A lone tyrosine sits among the leucines, glutamines and acidic residues of a mostly helical site on the target, a DUF6415 family natural product biosynthesis protein from Streptomyces.

Target sequence: MSGAHTVLHDPHGLLDAELPLDRAPYEALVTAVLAWQNPNLTPGDFEQIALQLTGHARAVAADVQRHAAALPKNDGRGALAEVILREAAGRLSQPIQGTAHCAQNRARLVRALYERLDRLTEALPAAP

The starting design is a 64-residue minibinder that meets this site with its first and third helices: MLSKKEEYELAKKSFRKIYFKYGKKTGKFNEEQFEEFLKELEKTKDIVKLFIKFFRYLDKVFEK

Folding the sequences together gives this model.
């Protein structure tokens, strides 16, 4: 049996889009993970971080989808969001590995999703 | 840019939100025990280790 419990890592969607997005602490985590040079962590620690980033990425992706769906159909941001969301779903469906590389890839995905969310939620010039 | 102390305090605030939401949805929580755990987290200075400890704590207390 795996030592990592799927319930803790949100296998039932308890940390899904219904939870408030506490962006600041997760961005701090992403920054620290991406700054790793020789982290002194176990494979189980890497797996735990990757699982948390995966759960957070899914929550942000759901938020991106909701904002994109609220846009007019001819808005190019919606089409771009759909592309990014499909890529994210593909990456998040891959098995989590207990490596720094896996955790860092998930951290990059969280960052990319937040960048997309910012483009969807900013008070922007909707027409160039 | 947030200081390390500010990052830790924001992380702990987020941890409280997660803990209460998990507890309300599962019907399992012990606020006194959780606050004691957060007090012990003050010894941890690394944001990555804070997250590892917190989610392993959630696994321990919400397993079942």
């Amino acid at each position: 049996m795996s030592g990592a419990h799927t319930v803790l890592h949100d296998p039932h969607g308890l940390l899904d889009a219904e939870l408030p997005l506490d962006r600041a602490p997760y961005e701090a985590l992403v920054t620290a993970v991406l700054a790793w040079q020789n982290p002194n962590l176990t494979p189980g620690d890497f797996e735990q971080i990757a699982l948390q980033l995966t759960g957070h990425a899914r929550a942000v992706a759901a938020d991106v989808q909701r904002h994109a769906a609220a846009l007019p159909k001819n808005d190019g941001r919606g089409a771009l969001a759909e592309v990014i969301l499909r890529e994210a779903a593909g990456r998040l469906s891959q098995p989590i590995q207990g490596t720094a590389h896996c955790a860092q890839n998930r951290a990059r995905l969280v960052r990319a999703l937040y960048e997309r969310l910012d483009r969807l939620t900013e008070a922007l010039p909707a027409a160039p | 840019m947030l200081s390390k102390k500010e990052e830790y305090e924001l992380a702990k605030k987020s941890f409280r939100k997660i803990y209460f939401k998990y507890g309300k949805k599962t019907g399992k929580f012990n606020e006194e025990q959780f606050e004691e755990f957060l007090k012990e987290l003050e010894k941890t200075k690394d944001i990555v280790k804070l997250f590892i400890k917190f989610f392993r704590y959630l696994d321990k207390v919400f397993e079942k």

Every structure and outcome here comes from computation, and only experiments could confirm them. Each round makes substitutions in the running best, which at first is the starting design. Residues belong to the binder unless marked as the target's.

Q: In helix 3, Phe51 rests against target Pro25, Tyr26, Leu29 and Gln52, and Arg56 forms a salt bridge with target Asp45. What happens with isoleucine in place of Phe51 and leucine in place of Arg56?

A: Predicted binding is far weaker, and the binder cannot be placed reliably. Losing either the broad ring or the charge pair could be responsible.

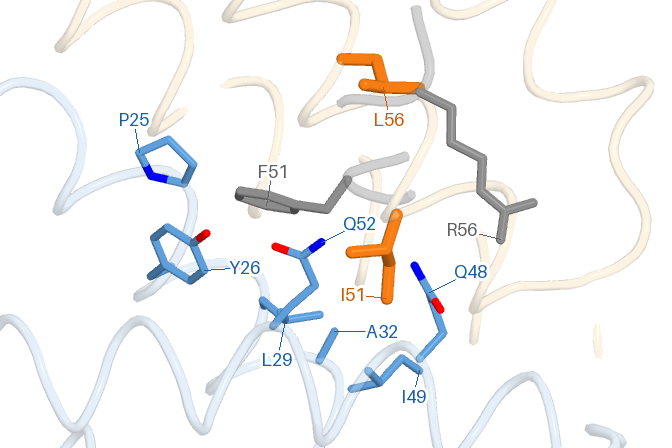
Isoleucine in place of Phe51 and leucine in place of Arg56 near target Pro25, Tyr26 and Leu29, with old side chains gray, new ones orange and target residues blue. Throughout, dashed lines are the polar contacts of just the one model drawn; the text follows the consensus of the predictions, so the two can differ.

Q: Leu10 in helix 1 grazes target Ala24 and Pro25, while Phe55 in helix 3 leans on target Gln52. How does the design fare with isoleucine in place of Leu10 and leucine in place of Phe55?

A: It ranks far worse, with no dependable binding arrangement. Both substitutions stay hydrophobic, which suggests that shape matters at one position or both.

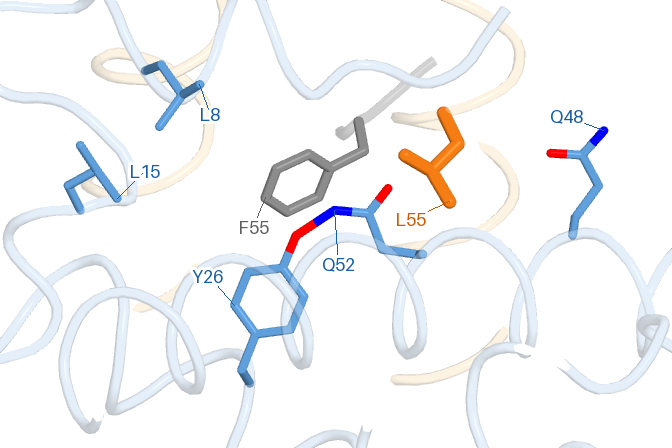
Leucine in place of Phe55, near target Leu8, Gln48 and Gln52.

Q: Glu7 in helix 1 contacts target Ala28, and Phe51 covers the patch around target Tyr26. What comes of lysine in place of Glu7 and valine in place of Phe51?

A: Predicted affinity is lower, and the binder's position becomes uncertain. Valine may be too short to cover the patch, though the charge reversal could also contribute.

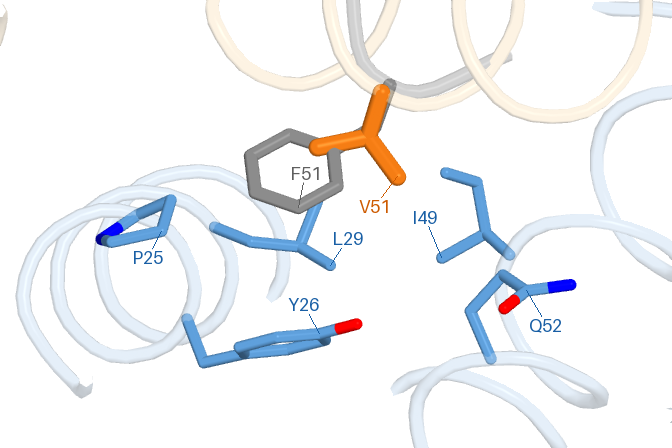
Valine in place of Phe51, facing target Pro25, Tyr26 and Leu29.

Q: Ile18 in helix 1 just reaches target Leu15 and Tyr26, the tyrosine that Phe51 also meets. What about valine in place of Ile18 with serine in place of Phe51?

A: The variant ranks far worse and yields no trustworthy complex. A small polar serine would plausibly leave hydrophobic target surface uncovered, but its effect is not isolated.

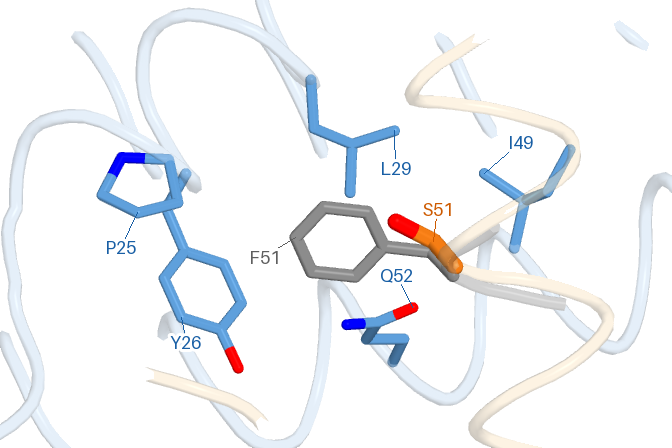
Serine in place of Phe51, facing target Pro25, Tyr26 and Leu29.

Q: Tyr22 in helix 1 lies against target Leu14 and Leu15. What does methionine in place of Tyr22 do?

A: The modelled interface deteriorates, leaving the new contacts uncertain. In this design, a flexible chain may support those leucines less well than a rigid ring.

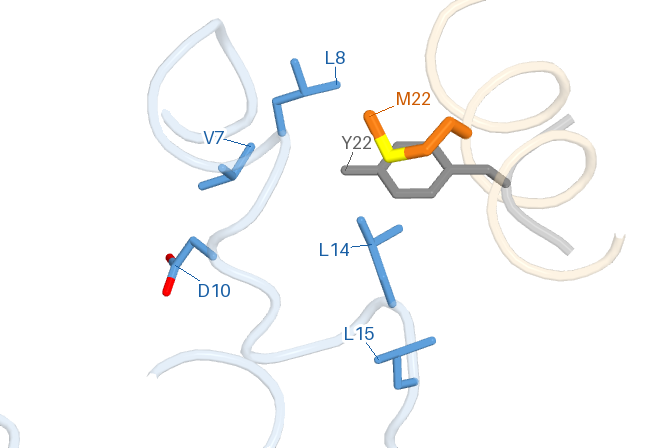
Methionine in place of Tyr22, near target Asp10, Leu14 and Leu15.

Q: Phe55 contacts target Gln52. What follows from tyrosine in place of Phe55, which adds a hydroxyl?

A: Predicted binding is about the same, so the starting design remains the running best. Tyr55 touches target His9, Gln48 and Gln52, but the wider reach brings no evident benefit.

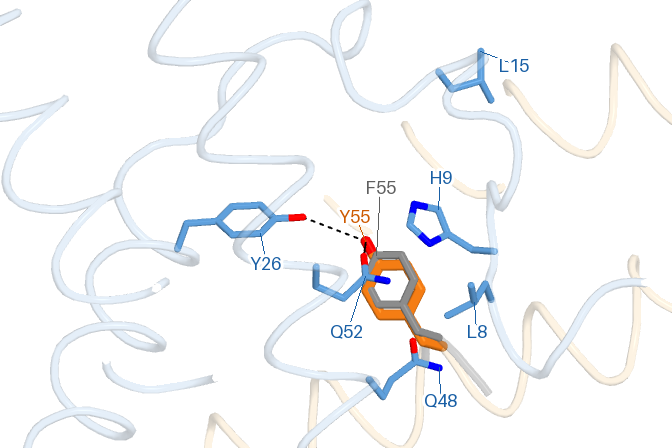
Tyrosine in place of Phe55, beside target His9, Gln48 and Gln52.

Q: Ile18 brushes target Leu15 and Tyr26, and Phe55 sits against target Gln52. How do methionine in place of Ile18 and isoleucine in place of Phe55 perform?

A: Together they rank far worse, and no reliable placement emerges. Isoleucine branches close to the backbone and may fit poorly beside the target glutamine, although the methionine could share the blame.

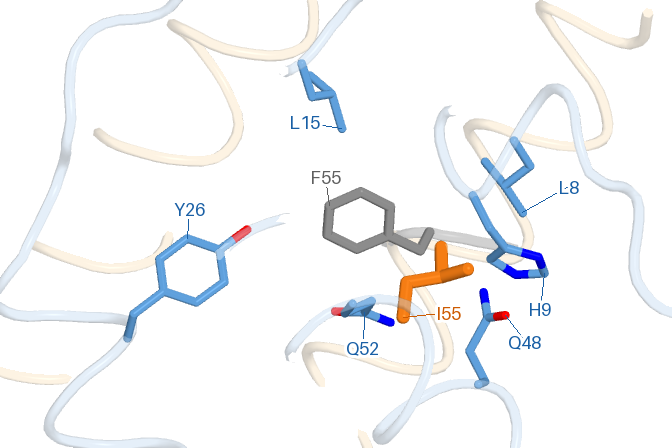
Isoleucine in place of Phe55, overlaid on the earlier design's pose near target Gln48 and Gln52.

Q: Lys12 in helix 1 has no consistent target partner, and Asp59 in helix 3 only skims target Leu8. What happens with isoleucine in place of Lys12 and glycine in place of Asp59?

A: Predicted binding is far stronger, and both substitutions enter the running best. Ile12 still lacks a partner, Gly59 lightly meets target Thr6 and Leu8, and Ile18 now settles against target Leu19. These contacts hardly explain so large a gain. Removing a charge beside target Leu8 may help, but neither substitution is tested alone.

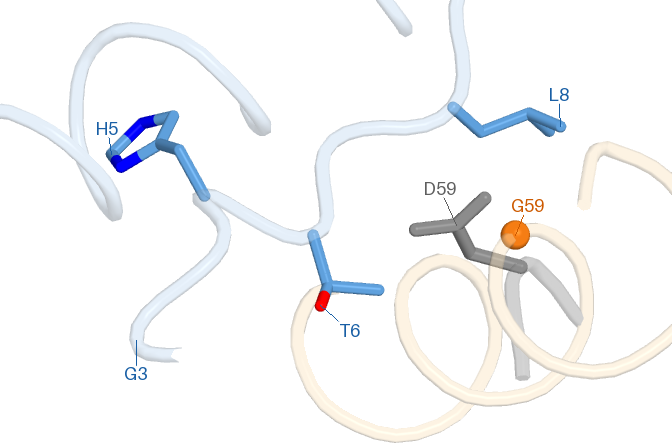
Glycine in place of Asp59, near target Thr6 and Leu8.

Q: Phe55 now lies among target Leu8, Leu15, Gln48 and Gln52. What does tyrosine in place of Phe55 do in this setting?

A: The ranking holds about level, and phenylalanine stays. Tyr55 hydrogen-bonds to target Tyr26 and still touches target Gln52, but Ile18 leaves target Leu19 and Tyr22 loses a hydrogen bond to target Asp10. Gains and losses may cancel.

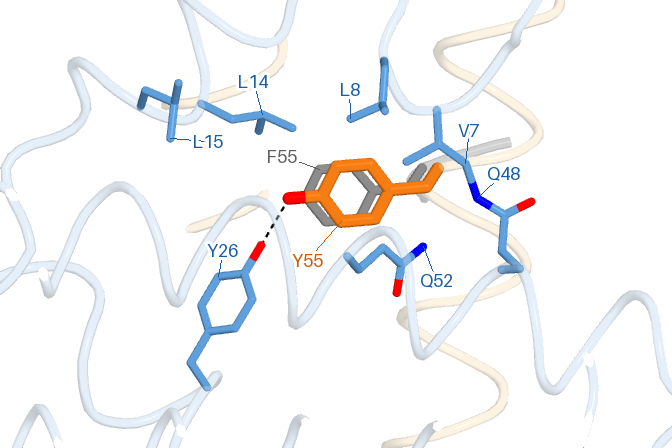
Tyrosine in place of Phe55, near target Leu15, Tyr26 and Gln52.

Q: Ile18 nestles against target Leu15 and Leu19. What is the effect of valine in place of Ile18?

A: Predicted affinity is essentially unchanged, and the substitution is not kept. The shorter Val18 retains only target Leu19, which suggests some tolerance for size here.

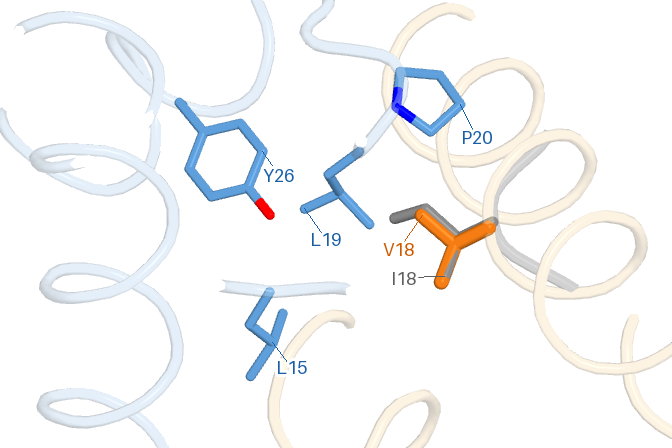
Valine in place of Ile18, beside target Leu15 and Leu19.

Q: Glu63, in the binder's tail, hydrogen-bonds to the backbone of target Asp10. How does methionine in place of Glu63 fare?

A: It ranks about the same, so the running best stands. Met63 finds no lasting partner, while Ile18, Tyr22 and Lys25 lose their links to target Leu19, Asp10 and Leu14, respectively. These contacts appear to contribute little.

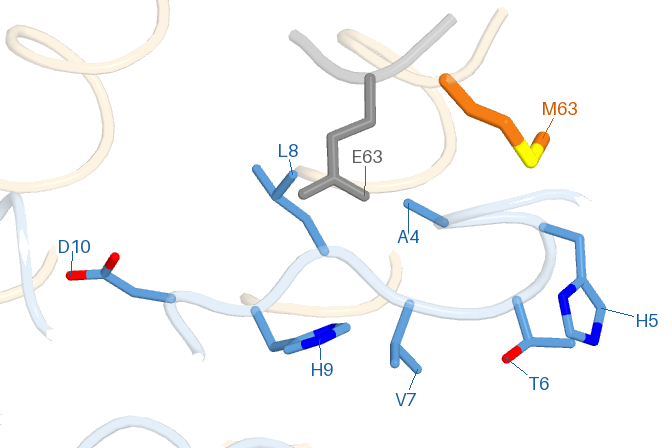
Methionine in place of Glu63, near target Leu8, His9 and Asp10.

Q: Ser14 in helix 1 sits against target Asp22 and hydrogen-bonds to it. What comes of lysine in place of Ser14?

A: Predicted binding is weaker. Lys14 forms salt bridges with target Asp16 and Asp22 and touches target Tyr26. However, Lys17 gives up its own bridge to target Asp22 and meets target Leu19, which Ile18 no longer holds, and Tyr22 loses its bond to target Asp10. The long lysine seems to displace an arrangement that serine allows.

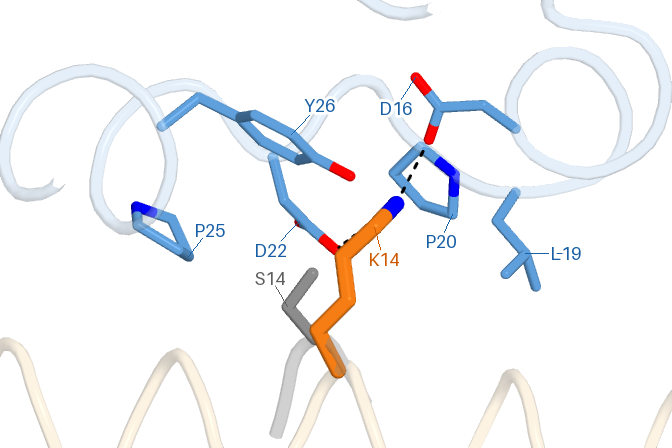
Lysine in place of Ser14, near target Asp16, Asp22 and Tyr26.

Q: Leu2, in the opening loop, grazes target Ala24, while Phe51 covers target Pro25, Tyr26 and Leu29. What about glutamine in place of Leu2 with leucine in place of Phe51?

A: The modelled interface deteriorates sharply, and the binding arrangement is uncertain. Every variant lacking Phe51 has now ranked lower, which points to a need for the ring, although each carries a second substitution.

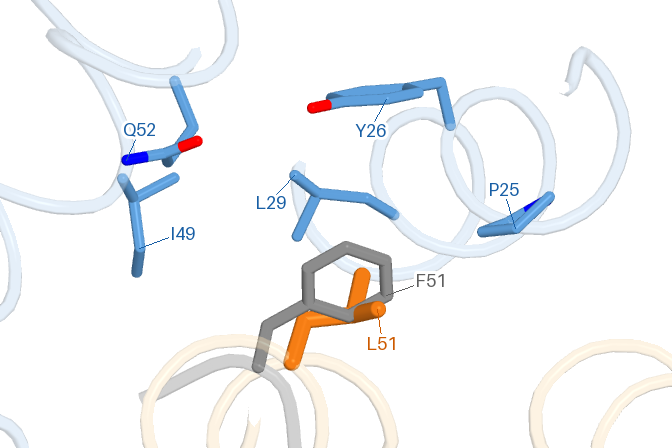
Leucine in place of Phe51, facing target Pro25, Tyr26 and Leu29.

Q: In helix 3, Ile52 contacts target Asp45 and Ile49, and Phe55 meets target Leu8, Leu15, Gln48 and Gln52. What happens with phenylalanine in place of Ile52 and serine in place of Phe55?

A: The design ranks better and becomes the running best. Phe52 keeps the same partners, while Ser55 fits against target Gln48 and Gln52 and hydrogen-bonds to both. Arg56 gains packing against target Asp45 and a backbone hydrogen bond with target Gln48, and Leu10 settles onto target Pro25. In exchange, Tyr22, Lys25 and Val48 lose their links to target Asp10, Leu14 and Leu29, respectively. A small hydroxyl side chain probably suits the glutamine amides and may let the helix sit closer.

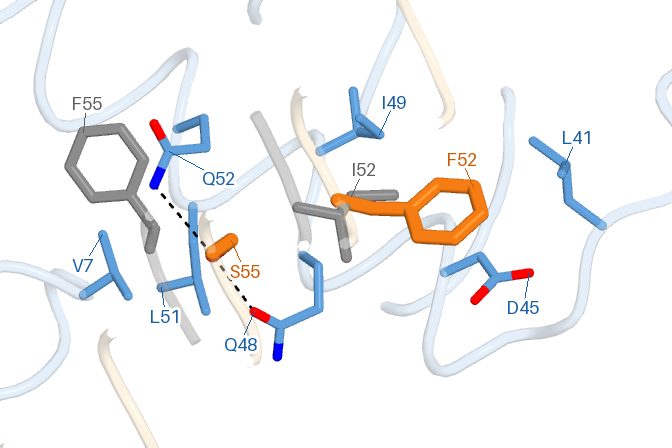
Phenylalanine in place of Ile52 and serine in place of Phe55, facing target Asp45, Gln48, Ile49 and Gln52.

Q: Phe52 rests on target Asp45 and Ile49. What does isoleucine in place of Phe52, a return to the original residue, do?

A: Predicted affinity is higher, and this becomes the running best. Ile52 has the same partners, while Val48 parts from target Trp36 and Arg56 loses its packing against target Asp45, so the contacts do not explain the gain. With position 52 restored, however, the previous round's improvement can be credited to Ser55.

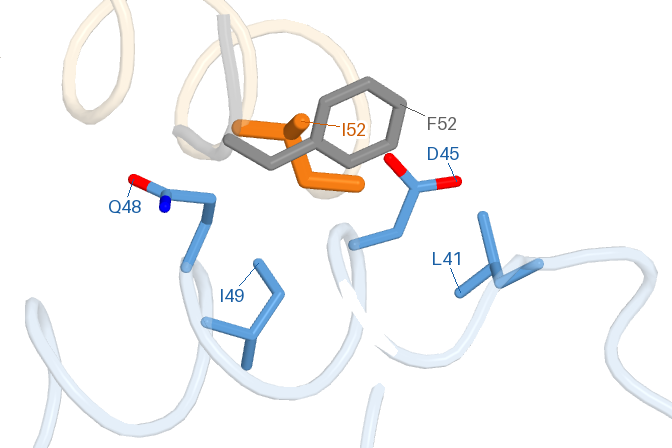
Isoleucine in place of Phe52, beside target Asp45 and Ile49.

Q: Tyr22 now leans on target Leu15. How does isoleucine in place of Tyr22 compare?

A: Predicted binding hardly moves, and tyrosine stays. Ile22 reaches the same leucine, so hydrophobic contact without a ring appears sufficient in this version of the design.

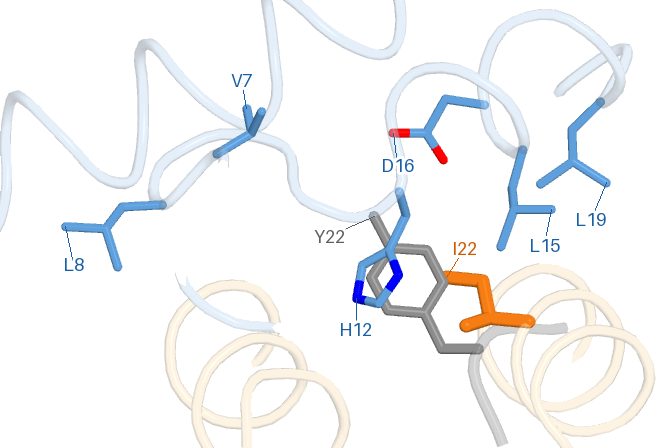
Isoleucine in place of Tyr22, near target Leu15 and Leu19.

Q: Ser55 hydrogen-bonds to target Gln48 and Gln52, while the terminal Lys64 has no regular target contact. What follows from tyrosine in place of Ser55 and asparagine in place of Lys64?

A: The variant ranks far worse. Tyr55 touches target Leu8, Leu15 and both glutamines, but hydrogen-bonds to target Tyr26 instead, and Asn64 remains unengaged. Val48 regains target Trp36, Glu63 meets target Leu8, and Phe51 adds a backbone hydrogen bond with target Gln52. These additions apparently cannot make up for serine's fit.

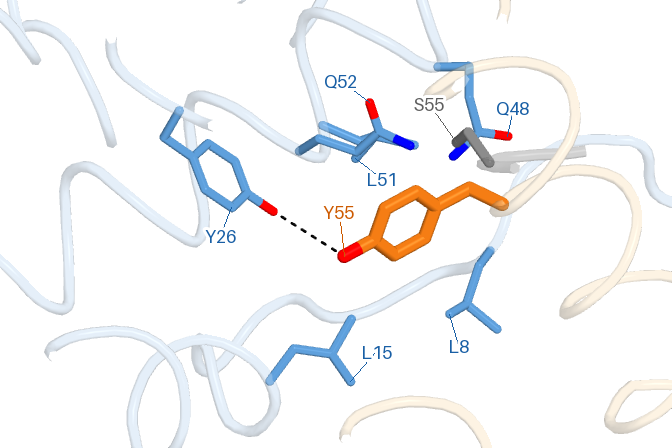
Tyrosine in place of Ser55, among target Leu8, Tyr26, Gln48 and Gln52.

Q: Tyr22 contacts target Leu15, and Ser55 links target Gln48 and Gln52. What about methionine in place of Tyr22 with tyrosine in place of Ser55?

A: Predicted affinity is far lower. Met22 keeps target Leu15, while Tyr55 again trades the glutamine hydrogen bonds for a bond to target Tyr26. Val48 recovers target Trp36, but Arg56 no longer lies against target Gln48. Losing serine is the likelier cause, though methionine at position 22 also sets back the starting design.

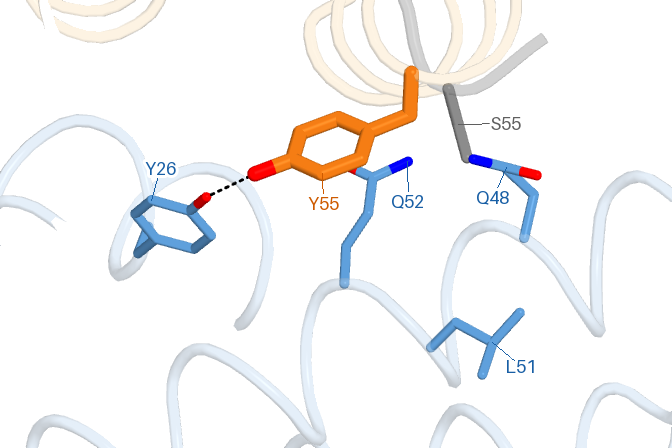
Tyrosine in place of Ser55, near target Tyr26, Gln48 and Gln52.

Q: Lys21 in helix 1 lies along target Glu18 and Pro20 and hydrogen-bonds to that glutamate's backbone, while Ser55 engages the target glutamines. How do alanine in place of Lys21 and tyrosine in place of Ser55 fare?

A: Predicted binding is far weaker. Ala21 only brushes target Leu19, and Tyr55 rests on the glutamines while bonding to target Tyr26. Val48, Phe51 and Glu63 gain links to target Trp36, Gln52 and Leu8, respectively, but Lys17, Ile18 and Arg56 lose packing against target Asp22, Leu19 and Gln48. Both substitutions may cost something, yet tyrosine in place of Ser55 is common to three large setbacks.

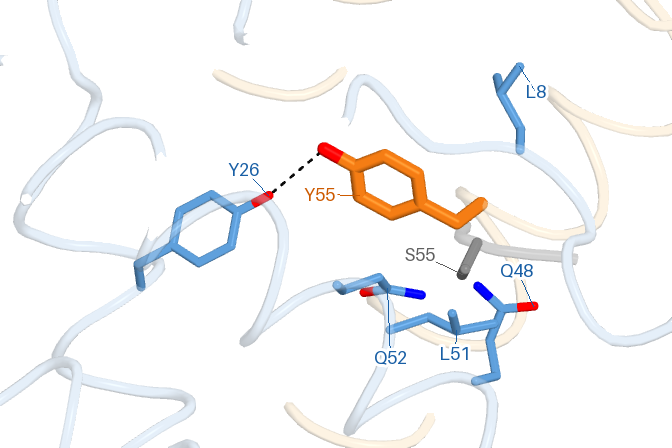
Tyrosine in place of Ser55, beside target Tyr26, Gln48, Leu51 and Gln52.

The overall best carries isoleucine in place of Lys12, serine in place of Phe55 and glycine in place of Asp59. It ranks far better than the start, and its interface is predicted with confidence.

Final sequence: MLSKKEEYELAIKSFRKIYFKYGKKTGKFNEEQFEEFLKELEKTKDIVKLFIKFSRYLGKVFEK

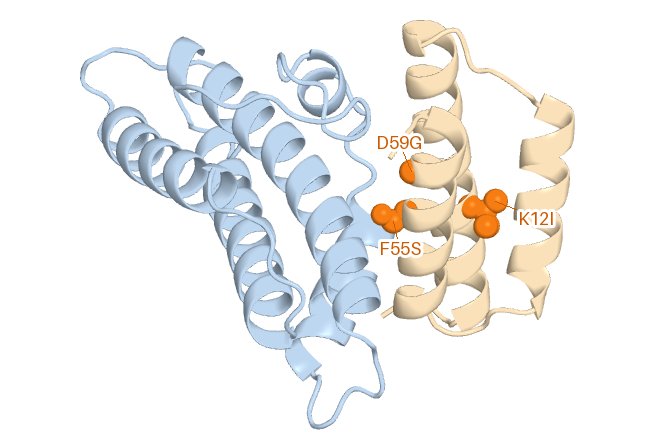
The whole final complex, with the target pale blue, the binder pale orange and side chains that differ from the start as orange spheres.

The predictions favor a binder whose third helix sets a hydrophobic face beside a small polar residue. Phe51 covers target Pro25, Tyr26 and Leu29, supported by Ile47 and Val48 around target Ala28, Leu29 and Ile49. Isoleucine is preferred to phenylalanine at position 52. Ser55 hydrogen-bonds to target Gln48 and Gln52, and the positive Arg56 pairs with target Asp45. Ile12 and Gly59 are favored as a pair, for reasons that remain unclear.

Along helix 1, the favored arrangement offers target Asp22 a small hydrogen-bond donor at position 14 and a positive charge at position 17, with Lys21 reaching the backbone of target Glu18. Positions 18 and 22 supply hydrophobic contact to target Leu19 and Leu15 and tolerate some variation.

The predictions argue against lysine at position 14 and, on the evidence of paired substitutions, against smaller nonaromatic residues at position 51 or leucine and isoleucine at position 55. Aromatic rings at position 55 also fall short of serine, even where they touch more of the target.